# Fitting a minibinder to a charged, partly greasy site on PhlD

A surface that mixes charged and oily groups poses a double problem: a partner must cover the nonpolar patches without burying polar atoms unpaired. This site on PhlD from Streptomyces is such a surface, with tryptophans and prolines set among lysines, arginines and carboxylates. All the structures and outcomes below were computed, and however plausible, none was verified by experiment.

Target sequence: MAYAYVTRPSIVVPEHEIPTSDIVSDILRSLPPDPELPSPAAIKRWARNLKIDTRRFVTPLEFVAKTGTVTERNNYALPAMYHMATTAAHDALKAAGLDHTEVDCVITSHSTTPATPGLDVYLVNELELRPDVLRMPATQLGCVGGAHALAWAARLVDAMPGLRVLVVIGEALSTVYRREKNTSDGIIYRMLFGDGAGACIVSSDALGNTCLGIRGSWQQVVPNTMDSYKLDVEPTGLHFTSKKWAPNGINHLMGPLWEWLREADPAWTPEVVVAHPGGPPILEDAAKGLGCSPELLKHSWESLRTRGNMGGVAVLDILARTAAAAPRHGSRTLLLGVGPGLTGAAVEGLWHSPAADEAAPGPLS

Starting minibinder, 76 residues: MDIKELFSDDFDDIMKRLLVLSPKEDEEAVVKALREINRKFGEEATDHAIRYLLIMDKDDDDDMDEFFERFKELLR

Predicted starting complex, target first:
């Protein structure tokens, strides 16, 4: 039986559309003539094979490509991310039909733009939430942050029925765009990320725009994998790196994940899947590990293709896209996030759609 | 194989050399690097290396399954 209900997420993306072709042009114009560096042919193959046509940045490409300090990056990106996050949260409350005083808990997550006080406090002020709302700013989760926030919101609602949890995820991952990083990692990560924000409500009762009834949540840390993904602070910005084995880390989550999924139902199989679109290796291995048709990942691939990897926001974007496609009410649904640690987080439940009951045709139609 | 070894700099350095090579145009160099992976880390690591290379670095018209089987055959 579902014990926590998730509303259709509200998604906000910034105004500057950055096609992958523009990023490739920027890389090729600035790449030193060094035979030790990747060739233009290799860079073009990587760009094509990342399967990302475009994404959105909080700034024009030229701006971030020329920005030289971590302080400058934080100064422009923080208010832009806060604005997207506030707009998404406002839209989520409006769509759910909730007054701002009906929020009991705020969970926030973002991978970049550190500040104290943070987004959680900012939202209390900008949305005029009650001063005594519970707050959980979860800003060291990386790309698993969206799935993790949903998993924790579900546990809070299970422990304290009647709570209304506002989940707000923001990402300004364009700030890791580093023109001076010309290894394969540095080049690929210039082409991978996008910016955005998402928000939803998690509650013990379904709301009018509920899309998912959660039956369980799951988290895992893969032991001895801390070097898999790293986000390091440097004078010129945050630097995202990974080991080439890191995408295989999703395969190390699959055993424990299947044990959990089949604990109550040994015949469990997914009918709806939301998978973090970390990149093609992650999505390919997710489909293989889940034993499902690539068709079940089409919305995850479409989010990647049109928005890049939006970190923790991505699973909310995919959930919203999935809701727009109106899956059958009661469909077994898995939402799976992966992030640095290496970590996984998931929620499992039944798709919620009141339209399925209303769509039953009469014999005279 | 211990997961720590697969996150080692040694494995990662071989993989980074592989990623700049074209699976089609640099076949001899690719096979040489894959043999080094197979010798040091075994078949599971080798299968991952082939899949990663093909996902990230193949040409548009290359069939991933055909190239996977081709590299498996060449490694024999």

The binder's first two helices lay along the target's Lys243, Lys244 and Trp245, while its fourth helix and the following loop ran past the target's Pro281 toward Arg45, Trp46 and Arg48. Each mutant was built on the running best and compared with it.

## 1. H48Q

The binder's His48, in helix 4, hydrogen-bonded to the backbone of the target's Lys244 and rested against Trp245 and Asn248. The glutamine mutant underperformed in silico and was dropped. Gln48 stayed against the target's Trp245 and bonded to Asn248, but the link to the Lys244 backbone vanished, which may have been the cost.

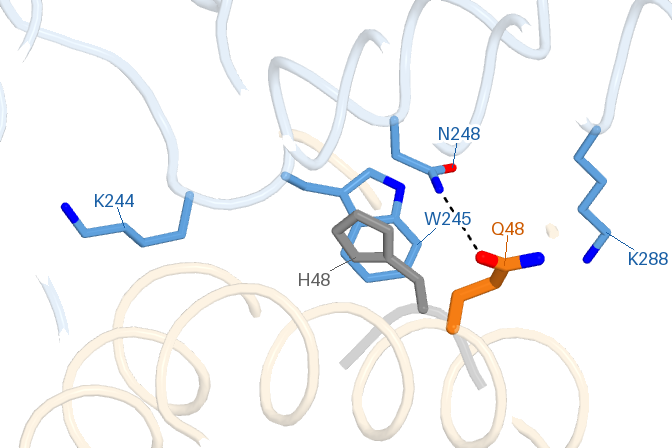
H48Q near the target's Lys244, Trp245 and Asn248, with the old side chain gray, the new one orange and target residues blue. Here and below, any dashes link polar atoms that lie close in one sampled model; some don't hold up in repeat predictions, and the text doesn't count them.

## 2. M64R

Met64, in the binder's helix 5, had no lasting contact with the target. With arginine there, the design was predicted to bind better and became the running best. Arg64 formed a salt bridge with the target's Glu284, apparently turning an idle position into an extra point of attachment.

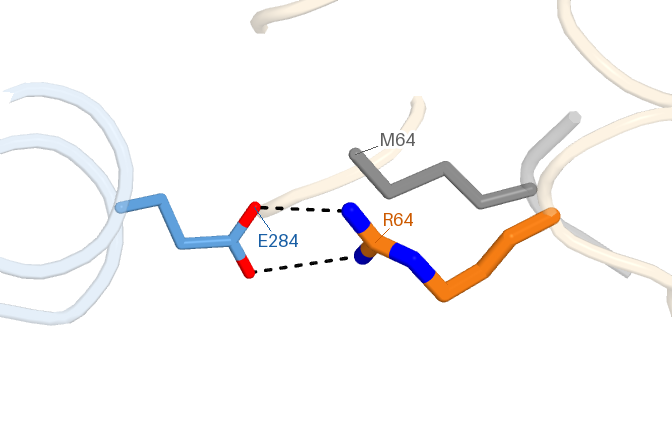
M64R and the target's Glu284.

## 3. K58A

The binder's loop residue Lys58 hydrogen-bonded to the target's Arg48 and Asn49 through its backbone. The alanine mutant outperformed in silico and was carried forward. Those bonds survived, the binder's Asp59 gained a salt bridge with the target's Arg48, and its Val20 gained a backbone bond to the target's Arg45. Removing a positive charge near these arginines probably let the loop settle.

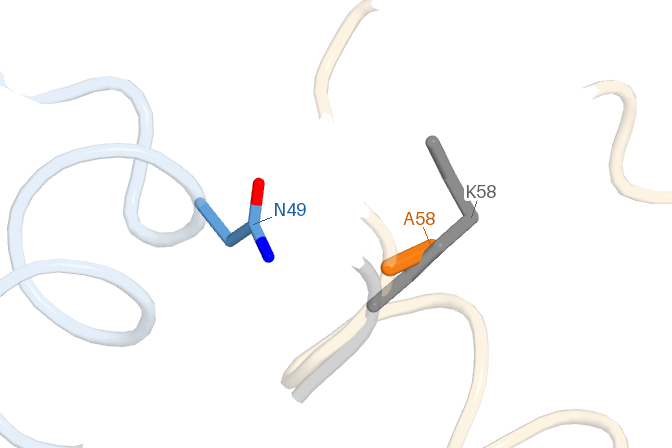
K58A beside the target's Asn49.

## 4. R51Q

Arg51, in the binder's helix 4, sat close to the like charge of the target's Lys288. Changing it to glutamine gave a mutant predicted to bind worse, so arginine stayed. Gln51 hardly reached that lysine. Relieving repulsion should have helped, but the arginine had paired with the target's Asp285 in the starting design, and some attraction may have remained.

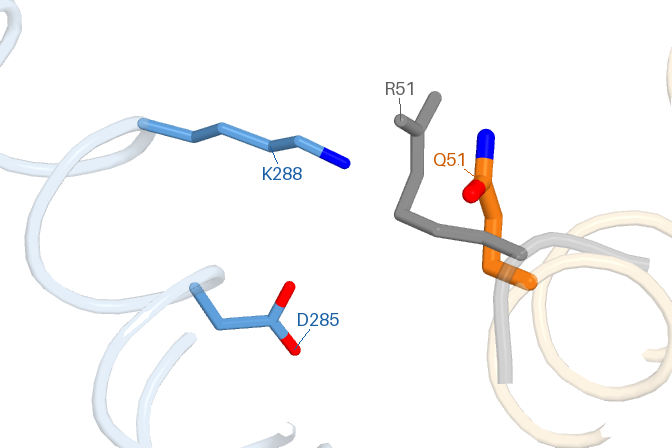
R51Q with the target's Asp285 and Lys288.

## 5. D12P

The binder's Asp12, in helix 2, lay against the target's Lys243 and hydrogen-bonded to the backbone of Lys244. Proline underperformed by a wide margin in silico and was rejected. The complex could no longer be modelled reliably. Proline lacks both the carboxylate and the amide hydrogen a helix uses, so it may have disturbed contact and fold together.

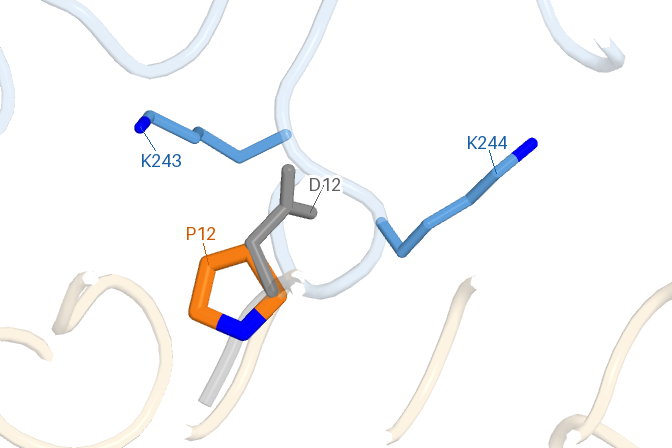
D12P, laid onto the earlier design's pose, with the target's Lys243 and Lys244.

## 6. F7L + F11L + H48Q + Y52N

The binder's Phe7 nestled among the target's Thr225, Ser228, Lys243, Trp245 and Ala246. Phe11 and His48 also touched that tryptophan, His48 now bonded to the target's Asn248, and Tyr52 met its Pro281. This mutant was predicted to bind far worse and was discarded. Leu7 no longer reached the target's Trp245 or Ala246, although Leu11 and Gln48 still touched the tryptophan, and Asn52 replaced Gln48's predecessor as the partner of Asn248. Thinner aromatic packing is a plausible cause, but no mutation was isolated.

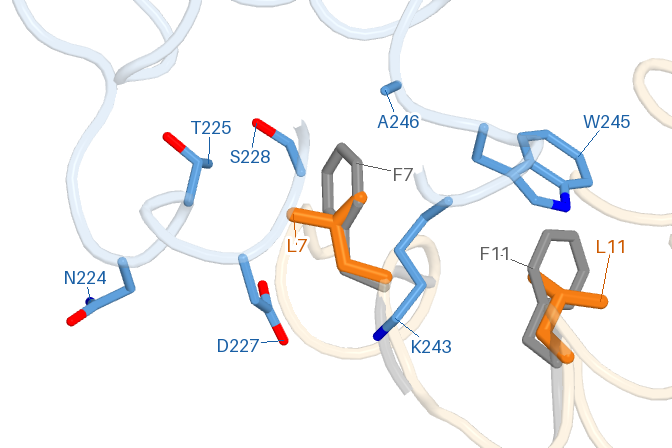
F7L and F11L near the target's Thr225, Ser228, Lys243 and Trp245.

## 7. I3H + D9K + Y52W + I55V

The binder's Ile3 touched the target's Thr225 and His252, Asp9 paired with its Lys243, and Tyr52 and Ile55 lay against its Pro281. The combination badly underperformed in silico and was not kept. With no trustworthy pose, blame could not be assigned, though reversing the charge opposite the target's lysine was an obvious liability.

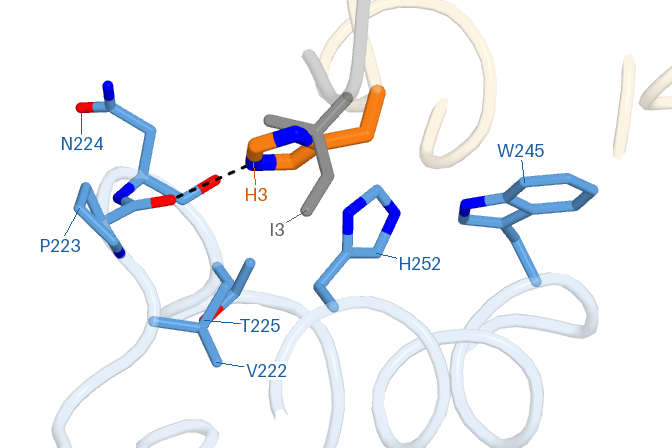
I3H near the target's Thr225, Trp245 and His252.

## 8. L21F + A49E + R51M + I55M

The binder's Leu21 and Ala49 only grazed the target's Arg45 and Trp245, respectively. Arg51 neighboured the target's Lys288, and Ile55 covered its Pro280, Pro281 and Glu284. Predicted binding was much worse, and the running best stood. No dependable placement emerged, so contacts could not explain the loss.

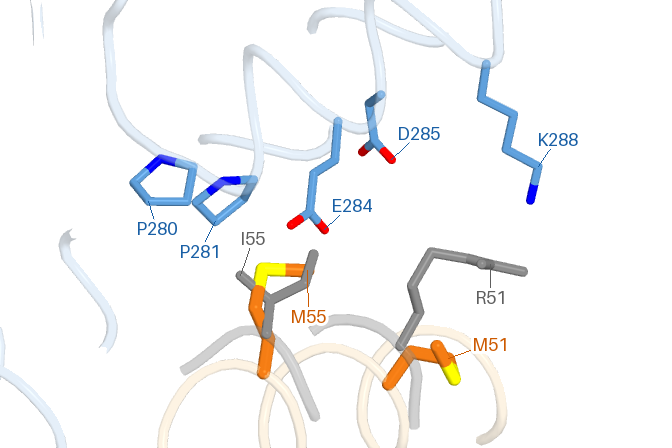
I55M and R51M with the target's Pro280, Pro281, Glu284, Asp285 and Lys288.

## 9. H48Q

In the running best, now carrying M64R + K58A, the binder's His48 touched the target's Trp245 and bonded to Asn248. Here glutamine outperformed histidine in silico and was adopted. Gln48 kept both interactions and added a hydrogen bond to the target's Asp285. Unlike in the first mutant, the histidine had no bond to the Lys244 backbone to surrender, which may explain the reversal.

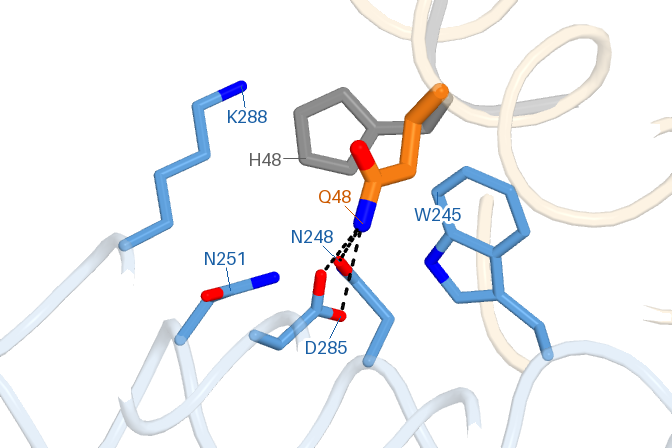
H48Q with the target's Trp245, Asn248 and Asp285.

## 10. D60E

The binder's loop residue Asp60 formed a salt bridge with the target's Arg48. Glutamate was predicted to bind about equally well, leaving the running best unchanged. Glu60 merely brushed the arginine, suggesting that this bridge contributed little.

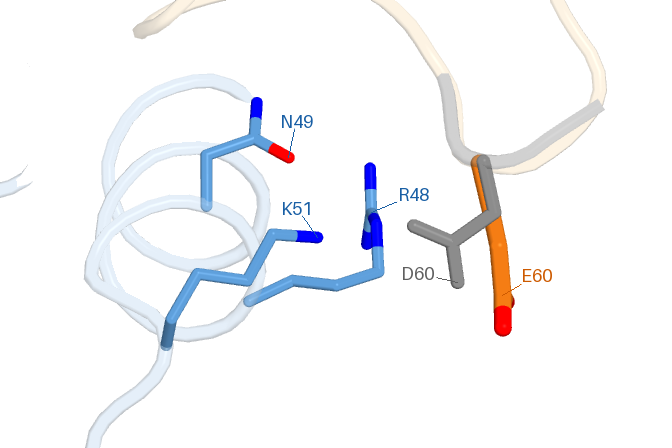
D60E near the target's Arg48 and Asn49.

## 11. F7L + L19V + I55M + A58S

The binder's Phe7 now also reached the target's His252 and Leu342. Leu19 touched the target's Lys244 and bonded through its backbone to Trp46, Ile55 covered the proline pair, and Ala58 made a backbone bond to the target's Asn49. The mutant greatly underperformed in silico and was set aside. Leu7 lost the target's His252 and Leu342, Val19 its Lys244, Met55 its Pro280, and Ser58 the bond to Asn49. These losses may have added up, but their shares could not be separated.

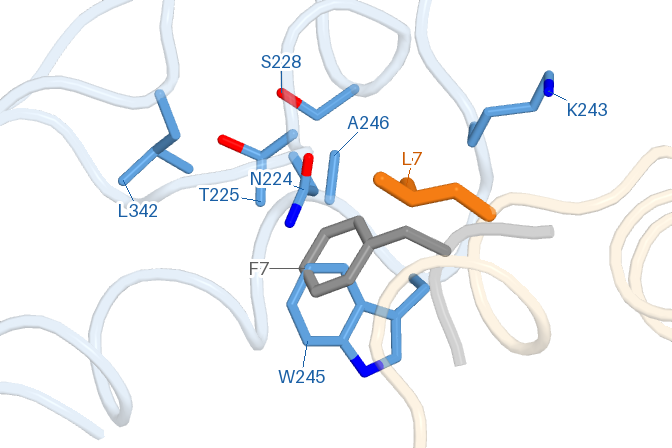
F7L among the target's Thr225, Ser228, Lys243, Trp245 and Leu342.

## 12. M15Y

Met15, in the binder's helix 2, leaned on the target's Lys244 and Trp245. The tyrosine mutant was predicted to bind worse, so methionine remained. Tyr15 touched the same residues, but the binder's Ile3 left the target's Thr225. The rigid ring may have nudged the helices out of position.

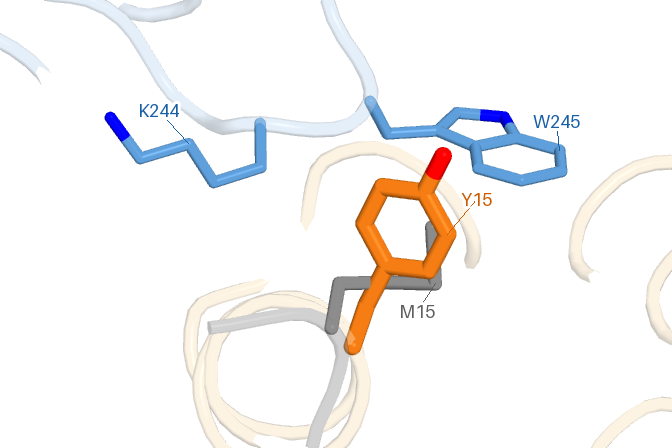
M15Y against the target's Lys244 and Trp245.

## 13. D57Y

The binder's Asp57, ending helix 4, formed a salt bridge with the target's Arg45 and a hydrogen bond to Trp46. Tyrosine underperformed severely in silico and was rejected. It lay against that tryptophan without bonding to it and kept only a backbone bond to Arg45, while the binder's Asp60 lost its bridge to the target's Arg48. A bulky ring probably fitted poorly where a short polar group had bonded.

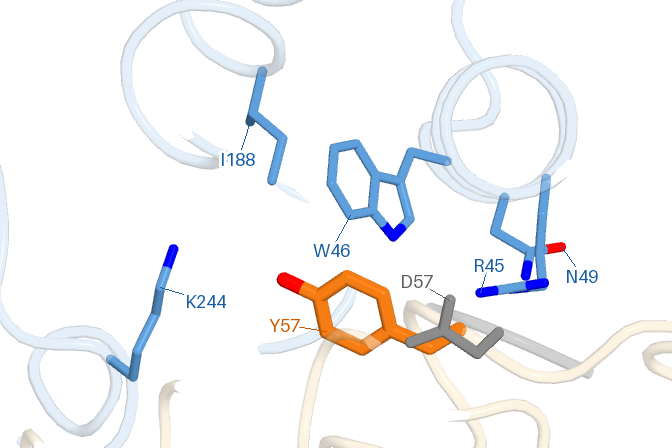
D57Y with the target's Arg45, Trp46 and Asn49.

## 14. L21H + A45F + A58I + D60N

The binder's Leu21 and Ala45 lightly touched the target's Arg45 and Trp245, respectively, while Ala58 bonded to the target's Asn49 and Asp60 paired with its Arg48. The result was predicted to bind far worse and went no further. The pose was too uncertain to interpret, although large groups replacing alanines could have caused crowding.

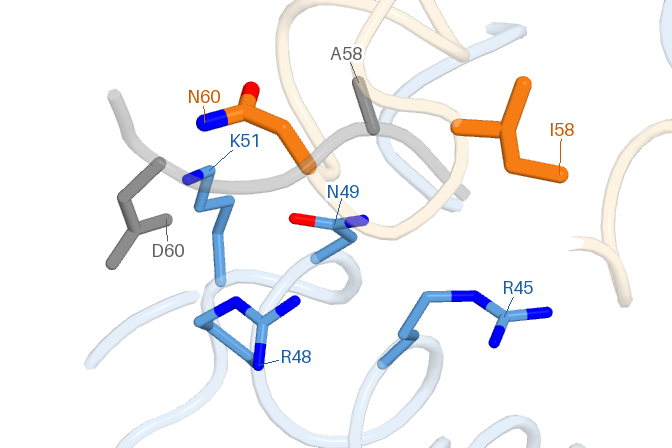
D60N and A58I, laid onto the earlier design's pose, near the target's Arg45, Arg48 and Asn49.

## 15. K16E + Y52N + D57N + D60E

The binder's Lys16, in helix 2, lay against the target's Lys244. Tyr52 touched the target's Trp245 and Pro281 and bonded to Asn248 and Asp285, while Asp57 and Asp60 paired with its Arg45 and Arg48. This mutant outperformed in silico and became the running best.

Glu16 formed a salt bridge with the target's Lys244, as did the binder's Asp12, and also hydrogen-bonded to the target's Ser184. Asn52 kept a bond to the target's Asn248, Asn57 bonded to its Arg45 and Trp46, and Glu60 made little contact. Turning repulsion into attraction at position 16 is an appealing explanation, but it was not tested alone.

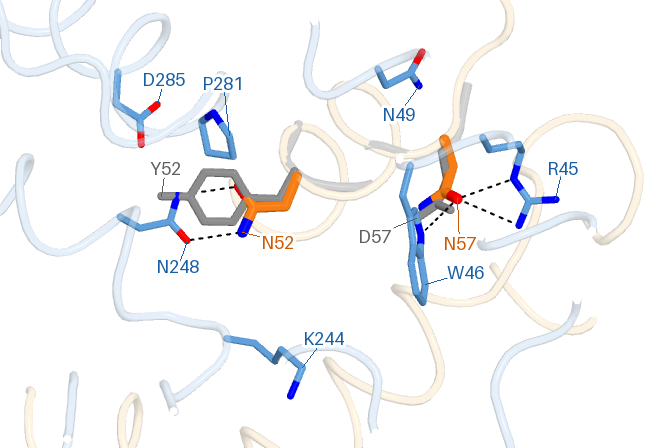
Y52N and D57N with the target's Arg45, Trp46, Asn248, Pro281 and Asp285.

## What this target wants from a binder

The best design overall carried K16E + H48Q + Y52N + D57N + K58A + D60E + M64R. It was predicted to bind far better than the start, with a confidently modelled interface.

Final sequence: MDIKELFSDDFDDIMERLLVLSPKEDEEAVVKALREINRKFGEEATDQAIRNLLIMNADEDDDRDEFFERFKELLR

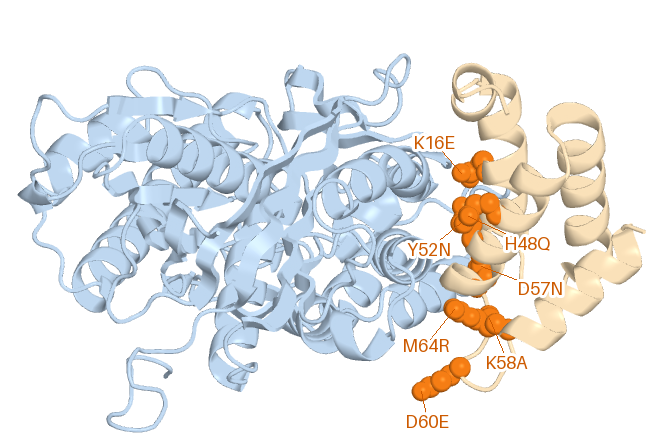
The final complex, with the target pale blue, the binder pale orange and side chains that differ from the start as orange spheres.

The predictions favored a nonpolar cluster of the binder's Ile3, Leu6, Phe7 and Phe11 around the target's Thr225 and Trp245, with Ile55 and Met56 over the target's Pro281. Every mutant that replaced Phe7 or Ile55 fared much worse, though always with other mutations present.

Around these patches, the predictions favored complementary charge: acids at binder positions 9, 12 and 16 facing the target's Lys243 and Lys244, an acid at 59 for its Arg48, and arginine at 64 for its Glu284. Binder positions 52 and 57 accommodated short hydrogen-bonding side chains, 58 preferred alanine to lysine, and 60 accepted either acid. Glutamine at 48 helped only in the later background.

They disfavored proline at binder position 12, tyrosine at 15 or 57, and glutamine in place of Arg51, even though that arginine sat beside a like charge.